# Shaping a nanobody against a bacterial DUF488 protein

The target is a bacterial DUF488 domain-containing protein, or possibly one domain of it: MKTGYFKQIDDNLKMGYVSISMYPSKNKNVLFEFKSLAPNWKLDQMLKAKNITETDFEKEYLVQLNYLNANTIFEEINFLTGGKEPILMTHGNKTSFCHRHILAKWFENELGIEIDEFKIGTVKRSNGYMKKITQKRLFENE

The binder is a 113-residue nanobody that starts as: QVQLQESGGGLVQAGGSLRLSCAASGNDISSDSVGWYRQAPGKEREFVAAILKGGETFYADSVKGRFTISRDNAKNTVYLQMNSLKPEDTAVYYCASRSSPYWGQGTQVTVSS

Predicted complex (target, then binder):
Amino acid sequence: MKTGYFKQIDDNLKMGYVSISMYPSKNKNVLFEFKSLAPNWKLDQMLKAKNITETDFEKEYLVQLNYLNANTIFEEINFLTGGKEPILMTHGNKTSFCHRHILAKWFENELGIEIDEFKIGTVKRSNGYMKKITQKRLFENE
Amino acid sequence: QVQLQESGGGLVQAGGSLRLSCAASGNDISSDSVGWYRQAPGKEREFVAAILKGGETFYADSVKGRFTISRDNAKNTVYLQMNSLKPEDTAVYYCASRSSPYWGQGTQVTVSS
Repeated sequence: MKTGYFKQIDDNLKMGYVSISMYPSKNKNVLFEFKSLAPNWKLDQMLKAKNITETDFEKEYLVQLNYLNANTIFEEINFLTGGKEPILMTHGNKTSFCHRHILAKWFENELGIEIDEFKIGTVKRSNGYMKKITQKRLFENE
Repeated sequence: QVQLQESGGGLVQAGGSLRLSCAASGNDISSDSVGWYRQAPGKEREFVAAILKGGETFYADSVKGRFTISRDNAKNTVYLQMNSLKPEDTAVYYCASRSSPYWGQGTQVTVSS
């Protein structure tokens, strides 16, 4: 399971693309919408109107997620994608604040797994953002 | 081990309707998550619809508003009601559940113009 954003979808690459957005992607390669993982629309609108901070958004979104069983949700999504790796998709981009980073961190904490970013790889997630982890080689090439 | 049997396929005119059945044996399907998938010749198997054990339903965008998934606990059966059928819906339809995550023989649906 990975996270990503709809602009990354290549029509020639058939993955288990699952929307976790309240708003339709319009991309025909998206299999379905899993709206219980999307922020409720009130919370999303309050952030866009700047009536709450990103920190407040993260707190409230985590309250929403903590009503869910992470293991159950993880297993249901893997079943639903029918053998394709699930990629949880949003309208975001590479650099912006996005709930997918909060969600990925929540899965990692609850399940003890790693949630990479699609087409980027391993990332550090904090405060609703990601930062690519650059791994150095442990040994020089022979 | 749970076995699932697909039925209800057939030949139908475009704009017509069919109801597919996914009948379970050996397990109570009412506490299971069940999905419908389809495969046309030369294409990959694709997601169609699902109903989770909590009753939440999911649909592919290509079938939203036309297909309805439902559960009949008394009959231990999940149904896929397919309305406003199009030639593009022509495929072999398969059901699978979390307790029986294996593909059966499926049921053929053919939609003629």

On the target, the site combines a helical patch (E75, E76, F79 and L80) with loop residues that include K14, L31 to F34, G82 and K84. Numbering is sequential along each chain and follows no antibody scheme. All structures and binding effects here are inferred by computation, not observed. Each mutant is built on and compared with the current lead, the best design so far.

## 1. G35A/A50I

Q: Binder G35 in CDR1 only grazes target F79, as A50 in CDR2 does target L80. What happens when both grow?

A: The predicted effect is strongly negative, and the starting design stays. No reliable binding pose emerges. Crowding against the helix is plausible, though neither substitution can be singled out.

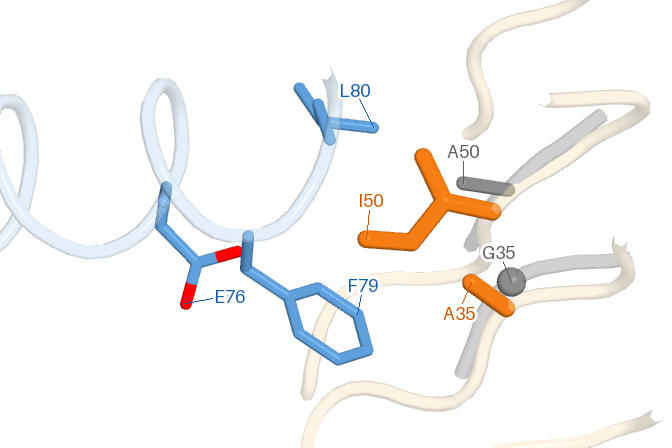
G35A/A50I near target E76, F79 and L80, with old side chains gray, new ones orange and target residues blue. Here and below, any dashes link polar atoms that lie close in one sampled model; a bond that most other predictions lack is treated as absent in the text.

## 2. S33D/A96M

Q: Binder S33 in CDR1 hydrogen-bonds to target E76 and rests against F79, which binder A96 in CDR3 hardly reaches. What does S33D/A96M do?

A: It is predicted to boost binding and becomes the current lead. M96 and D33 both contact target F79, although D33 sits near the like-charged E76. Binder Y37 and L52 lose contacts with target L80, and binder R98 stops packing against E76. Methionine's longer reach may outweigh these costs, but the substitutions are not tested separately.

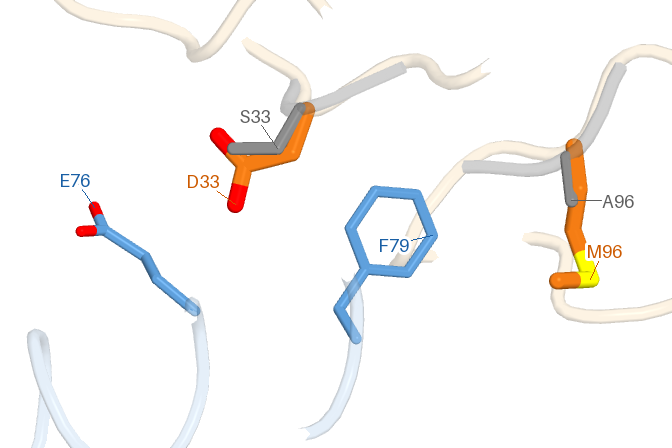
S33D/A96M beside target E76 and F79.

## 3. D33T

Q: Binder D33 touches target F79 and lies near the acidic E76. How does neutral threonine compare?

A: It is far inferior by the score, so D33 stays. T33 hydrogen-bonds to E76 and binder R98 gains a salt bridge there, while target L80 trades contact with binder F47 for L52. These seemingly favorable contacts do not explain the drop.

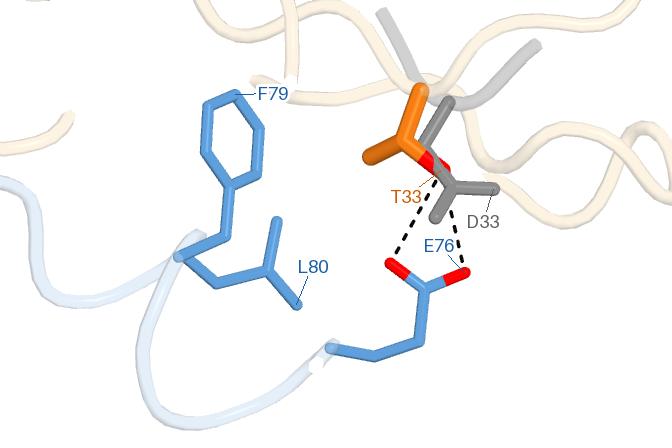
D33T with target E76, F79 and L80.

## 4. Y59K

Q: Binder Y59 in CDR2 skims target L31 and F32. Does a lysine here matter?

A: Y59K is predicted to be harmless but no real gain, and is not kept. K59 is just as peripheral, which probably explains the tolerance, while binder R98 adds packing against target E75.

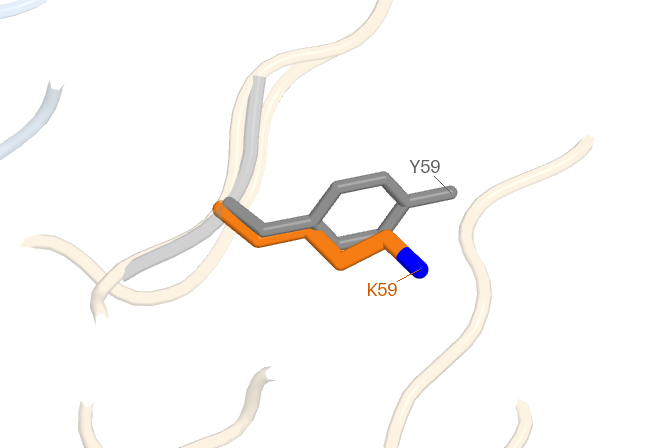
Y59K, with no target residue near enough to draw.

## 5. M96W

Q: Binder M96 lies against target F79. What if tryptophan takes its place?

A: M96W is predicted to diminish binding sharply, and methionine stays. The mutant cannot be placed with confidence, perhaps because a broad, rigid ring does not fit where a flexible chain does.

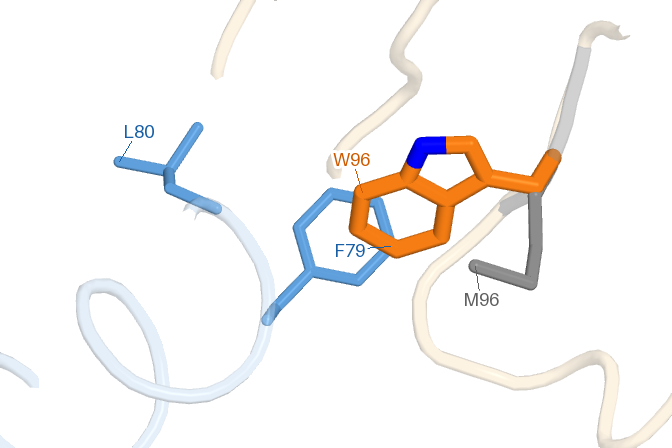
M96W laid onto the earlier design's pose, with target F79 and L80.

## 6. F58L/M96F

Q: Binder F58 in CDR2 contacts target F32, E33, F34 and L80, while binder M96 meets F79. How does F58L/M96F fare?

A: The pair is predicted to be very harmful and is dropped. No dependable pose results. A ring at 96 may again fit poorly, but F58L could also contribute.

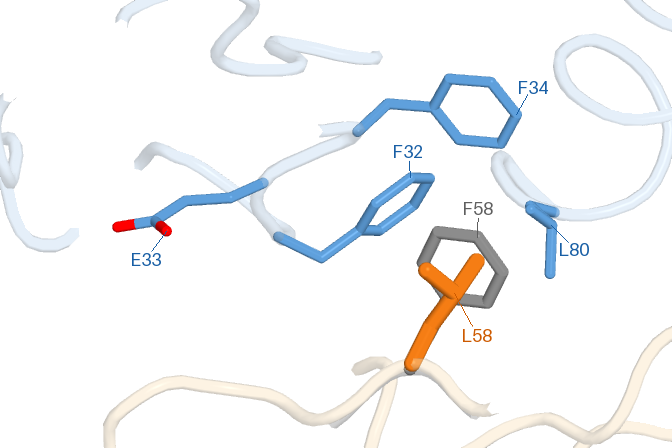
F58L among target F32, E33, F34 and L80.

## 7. M96R

Q: Binder M96 offers target F79 a nonpolar chain. What comes of a charged arginine?

A: The predicted effect is positive, and M96R joins the current lead. R96 still packs against F79 and also hydrogen-bonds to its backbone. In the binder framework, Y37 regains its bond to the target L80 backbone, and F47 reaches target L31. Arginine likely suits this spot by combining a slender stalk with a hydrogen-bonding tip.

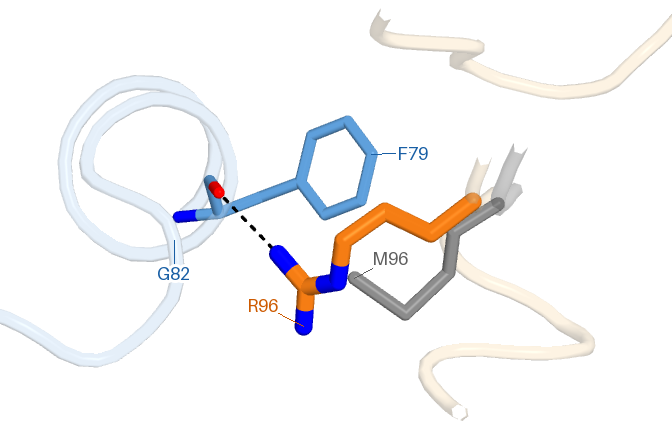
M96R next to target F79 and G82.

## 8. Y59A/R98Y

Q: Binder Y59 brushes target L31 and F32, and binder R98 in CDR3 forms a salt bridge with target E75 while leaning on F79. What follows from Y59A/R98Y?

A: Predicted binding is greatly diminished, and neither substitution is kept. There is no trustworthy pose. Tyrosine cannot form the salt bridge, a likely cost, though this pair does not isolate it.

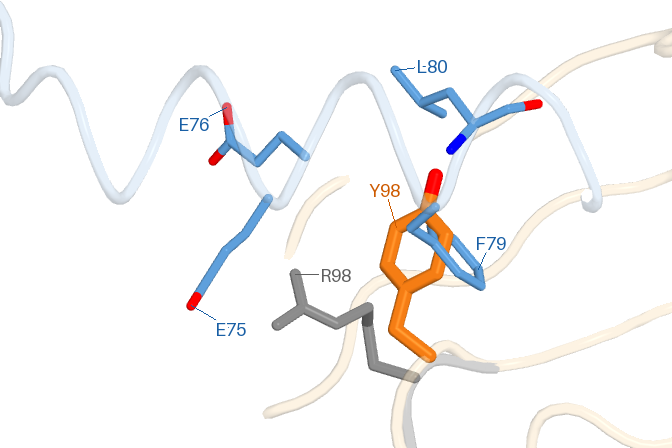
R98Y laid onto the earlier design's pose, with target E75, E76, F79 and L80.

## 9. R96A/R98K

Q: Binder R96 and R98 both touch target F79, with R96 bonding to its backbone and R98 pairing with E75. What does R96A/R98K change?

A: This mutant is far inferior by the score, so both arginines stay. K98 keeps the salt bridge but leaves F79, which A96 scarcely reaches. Framework contacts with target K14, L31 and the L80 backbone also go. Charge pairing with E75 alone appears insufficient.

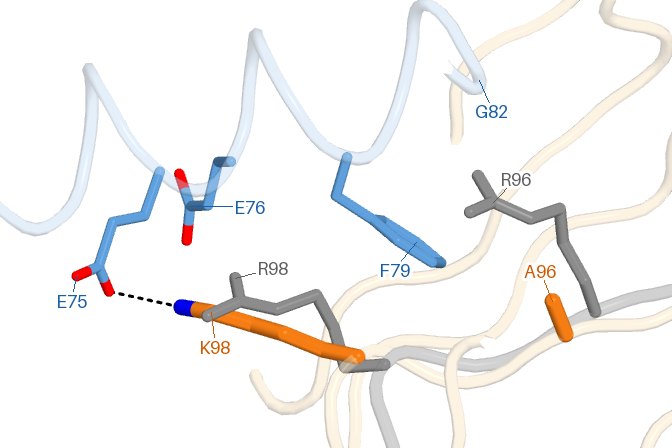
R96A/R98K with target E75, E76, F79 and G82.

## 10. L52N

Q: Binder L52 in CDR2 rests against target E76. What is the effect of polar asparagine?

A: L52N is predicted to be very harmful and is discarded. The nanobody adopts a different pose, with N52 only grazing target F79. Leucine's nonpolar bulk may help seat the binder on the helix.

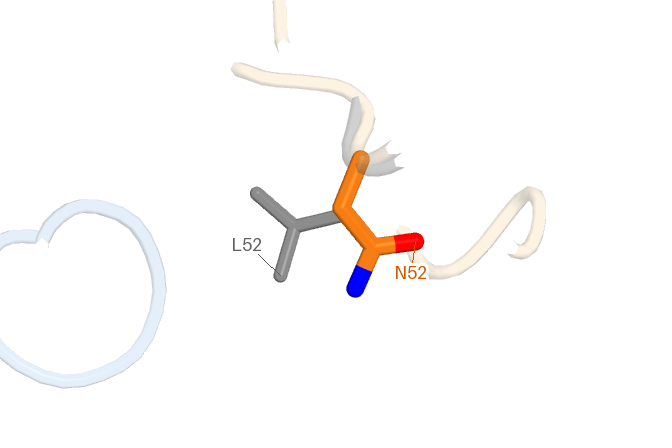
L52N with the old binder laid onto the new pose and no target residue near enough to draw.

## 11. F58W

Q: In the current lead, F58 contacts target F32, F34 and L80. How does a larger ring do?

A: The predicted effect is strongly negative, leaving the current lead unchanged. No convincing pose is found, which suggests that tryptophan is too big for this hydrophobic patch.

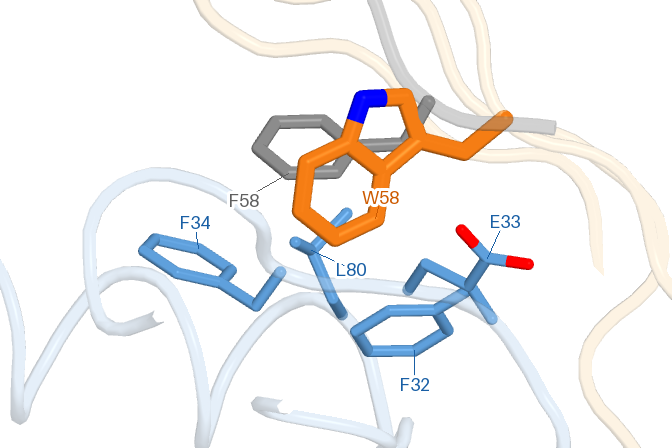
F58W beside target F32, E33, F34 and L80.

## 12. G35E

Q: Binder G35 makes marginal contact with target F79. What if it becomes glutamate?

A: G35E is predicted to diminish binding greatly, so glycine stays. The pose is uncertain, as with G35A/A50I. There may be little room for a side chain, and burying a charge would add to the cost.

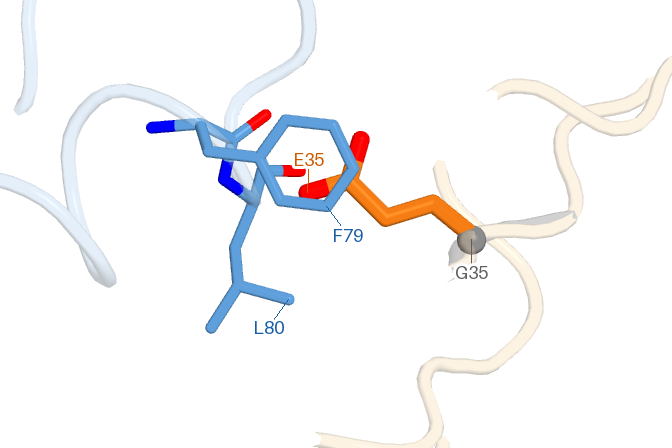
G35E laid onto the earlier design's pose, with target F79 and L80.

## 13. R98Y

Q: Binder R98 engages target E75 and F79. What does R98Y do with binder Y59 left intact?

A: It is predicted to be very harmful alone too, and is not kept. Again no reliable pose appears. The drop therefore does not require Y59A, and may reflect lost charge, a poorly fitting ring or both.

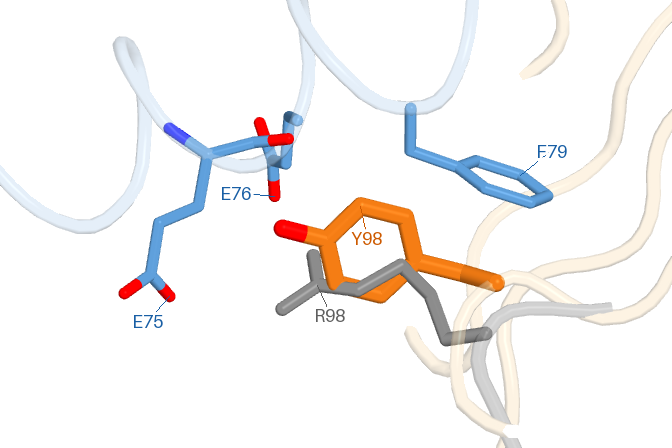
R98Y laid onto the earlier design's pose, with target E75, E76 and F79.

## 14. R98E

Q: Binder R98 pairs with target E75 and lies along F79. What happens when its charge is reversed?

A: The predicted effect is heavily negative, and R98 remains. E98 still touches F79, and binder R96 gains contact with target G82, but E98 now sits near E75. Repulsion in place of a salt bridge is the likely cause.

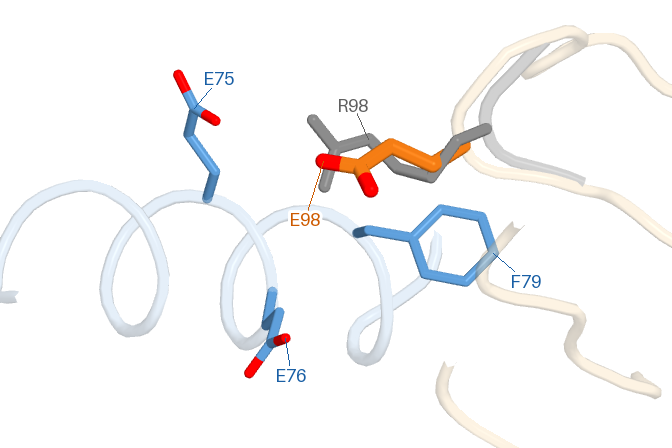
R98E near target E75, E76 and F79.

## 15. F58I

Q: Binder F58 spans target F32, F34 and L80. How does the smaller, branched isoleucine compare?

A: F58I is superior by the score and enters the current lead. I58 keeps F32 and F34 but gives up L80. A compact hydrophobic group may sit more easily against the loop, although the contacts alone do not explain the gain.

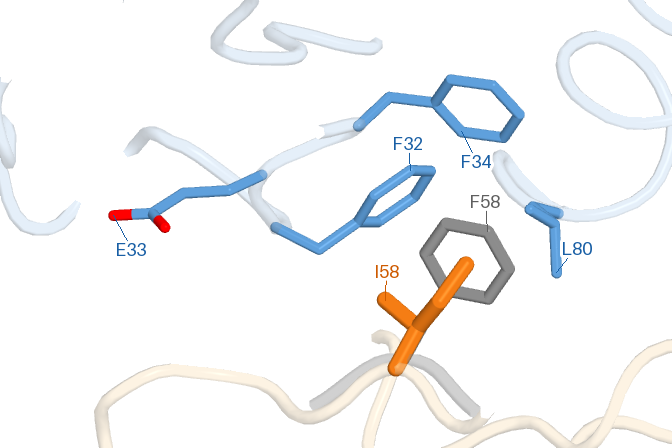
F58I with target F32, E33, F34 and L80.

## 16. S97F

Q: Binder S97, between the two CDR3 arginines, hardly meets target F79. What does phenylalanine do here?

A: S97F is predicted to be very harmful, so serine stays. F97 makes no more contact with F79, and the contacts leave the drop unexplained. Its bulk might strain CDR3.

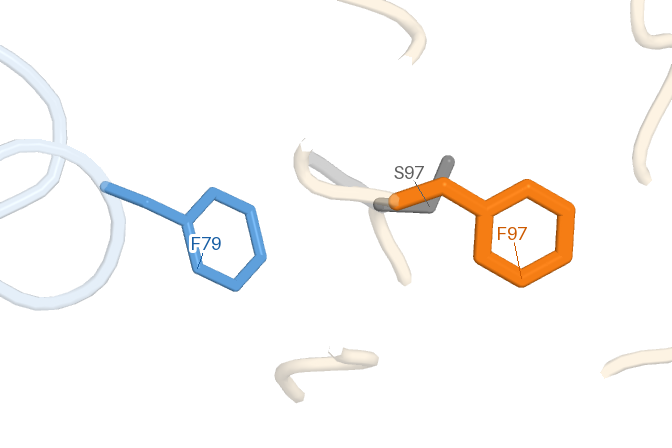
S97F near target F79.

## What this target wants from a binder

The best design overall, far superior to the start by the score and with a confidently predicted interface, carries S33D/F58I/A96R: QVQLQESGGGLVQAGGSLRLSCAASGNDISSDDVGWYRQAPGKEREFVAAILKGGETIYADSVKGRFTISRDNAKNTVYLQMNSLKPEDTAVYYCRSRSSPYWGQGTQVTVSS

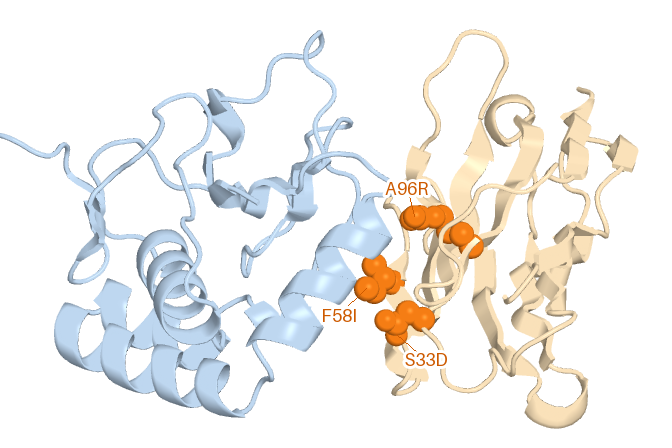
The final complex, with the target pale blue, the binder pale orange and the S33D/F58I/A96R side chains as orange spheres.

The predictions favor surrounding target F79 with long, flexible side chains that also make polar contacts. Binder R96 bonds to its backbone, and R98 packs against it while pairing with target E75. Binder D33 also touches F79 and is preferred to threonine despite the nearby target E76.

On the hydrophobic patch, they favor nonpolar residues: binder I58 against target F32 and F34, F47 against L31 and F32, and L52 against L80. The framework supplies further contacts, untested by substitution. Binder Y37 bonds to the target backbone at F79 and L80, W103 meets target G82, and E44 and K64 form salt bridges with target K84 and E33, respectively.

In the binder, the predictions argue against aromatic rings at 96 to 98, an acid at 98, tryptophan at 58, asparagine at 52 and enlarging G35.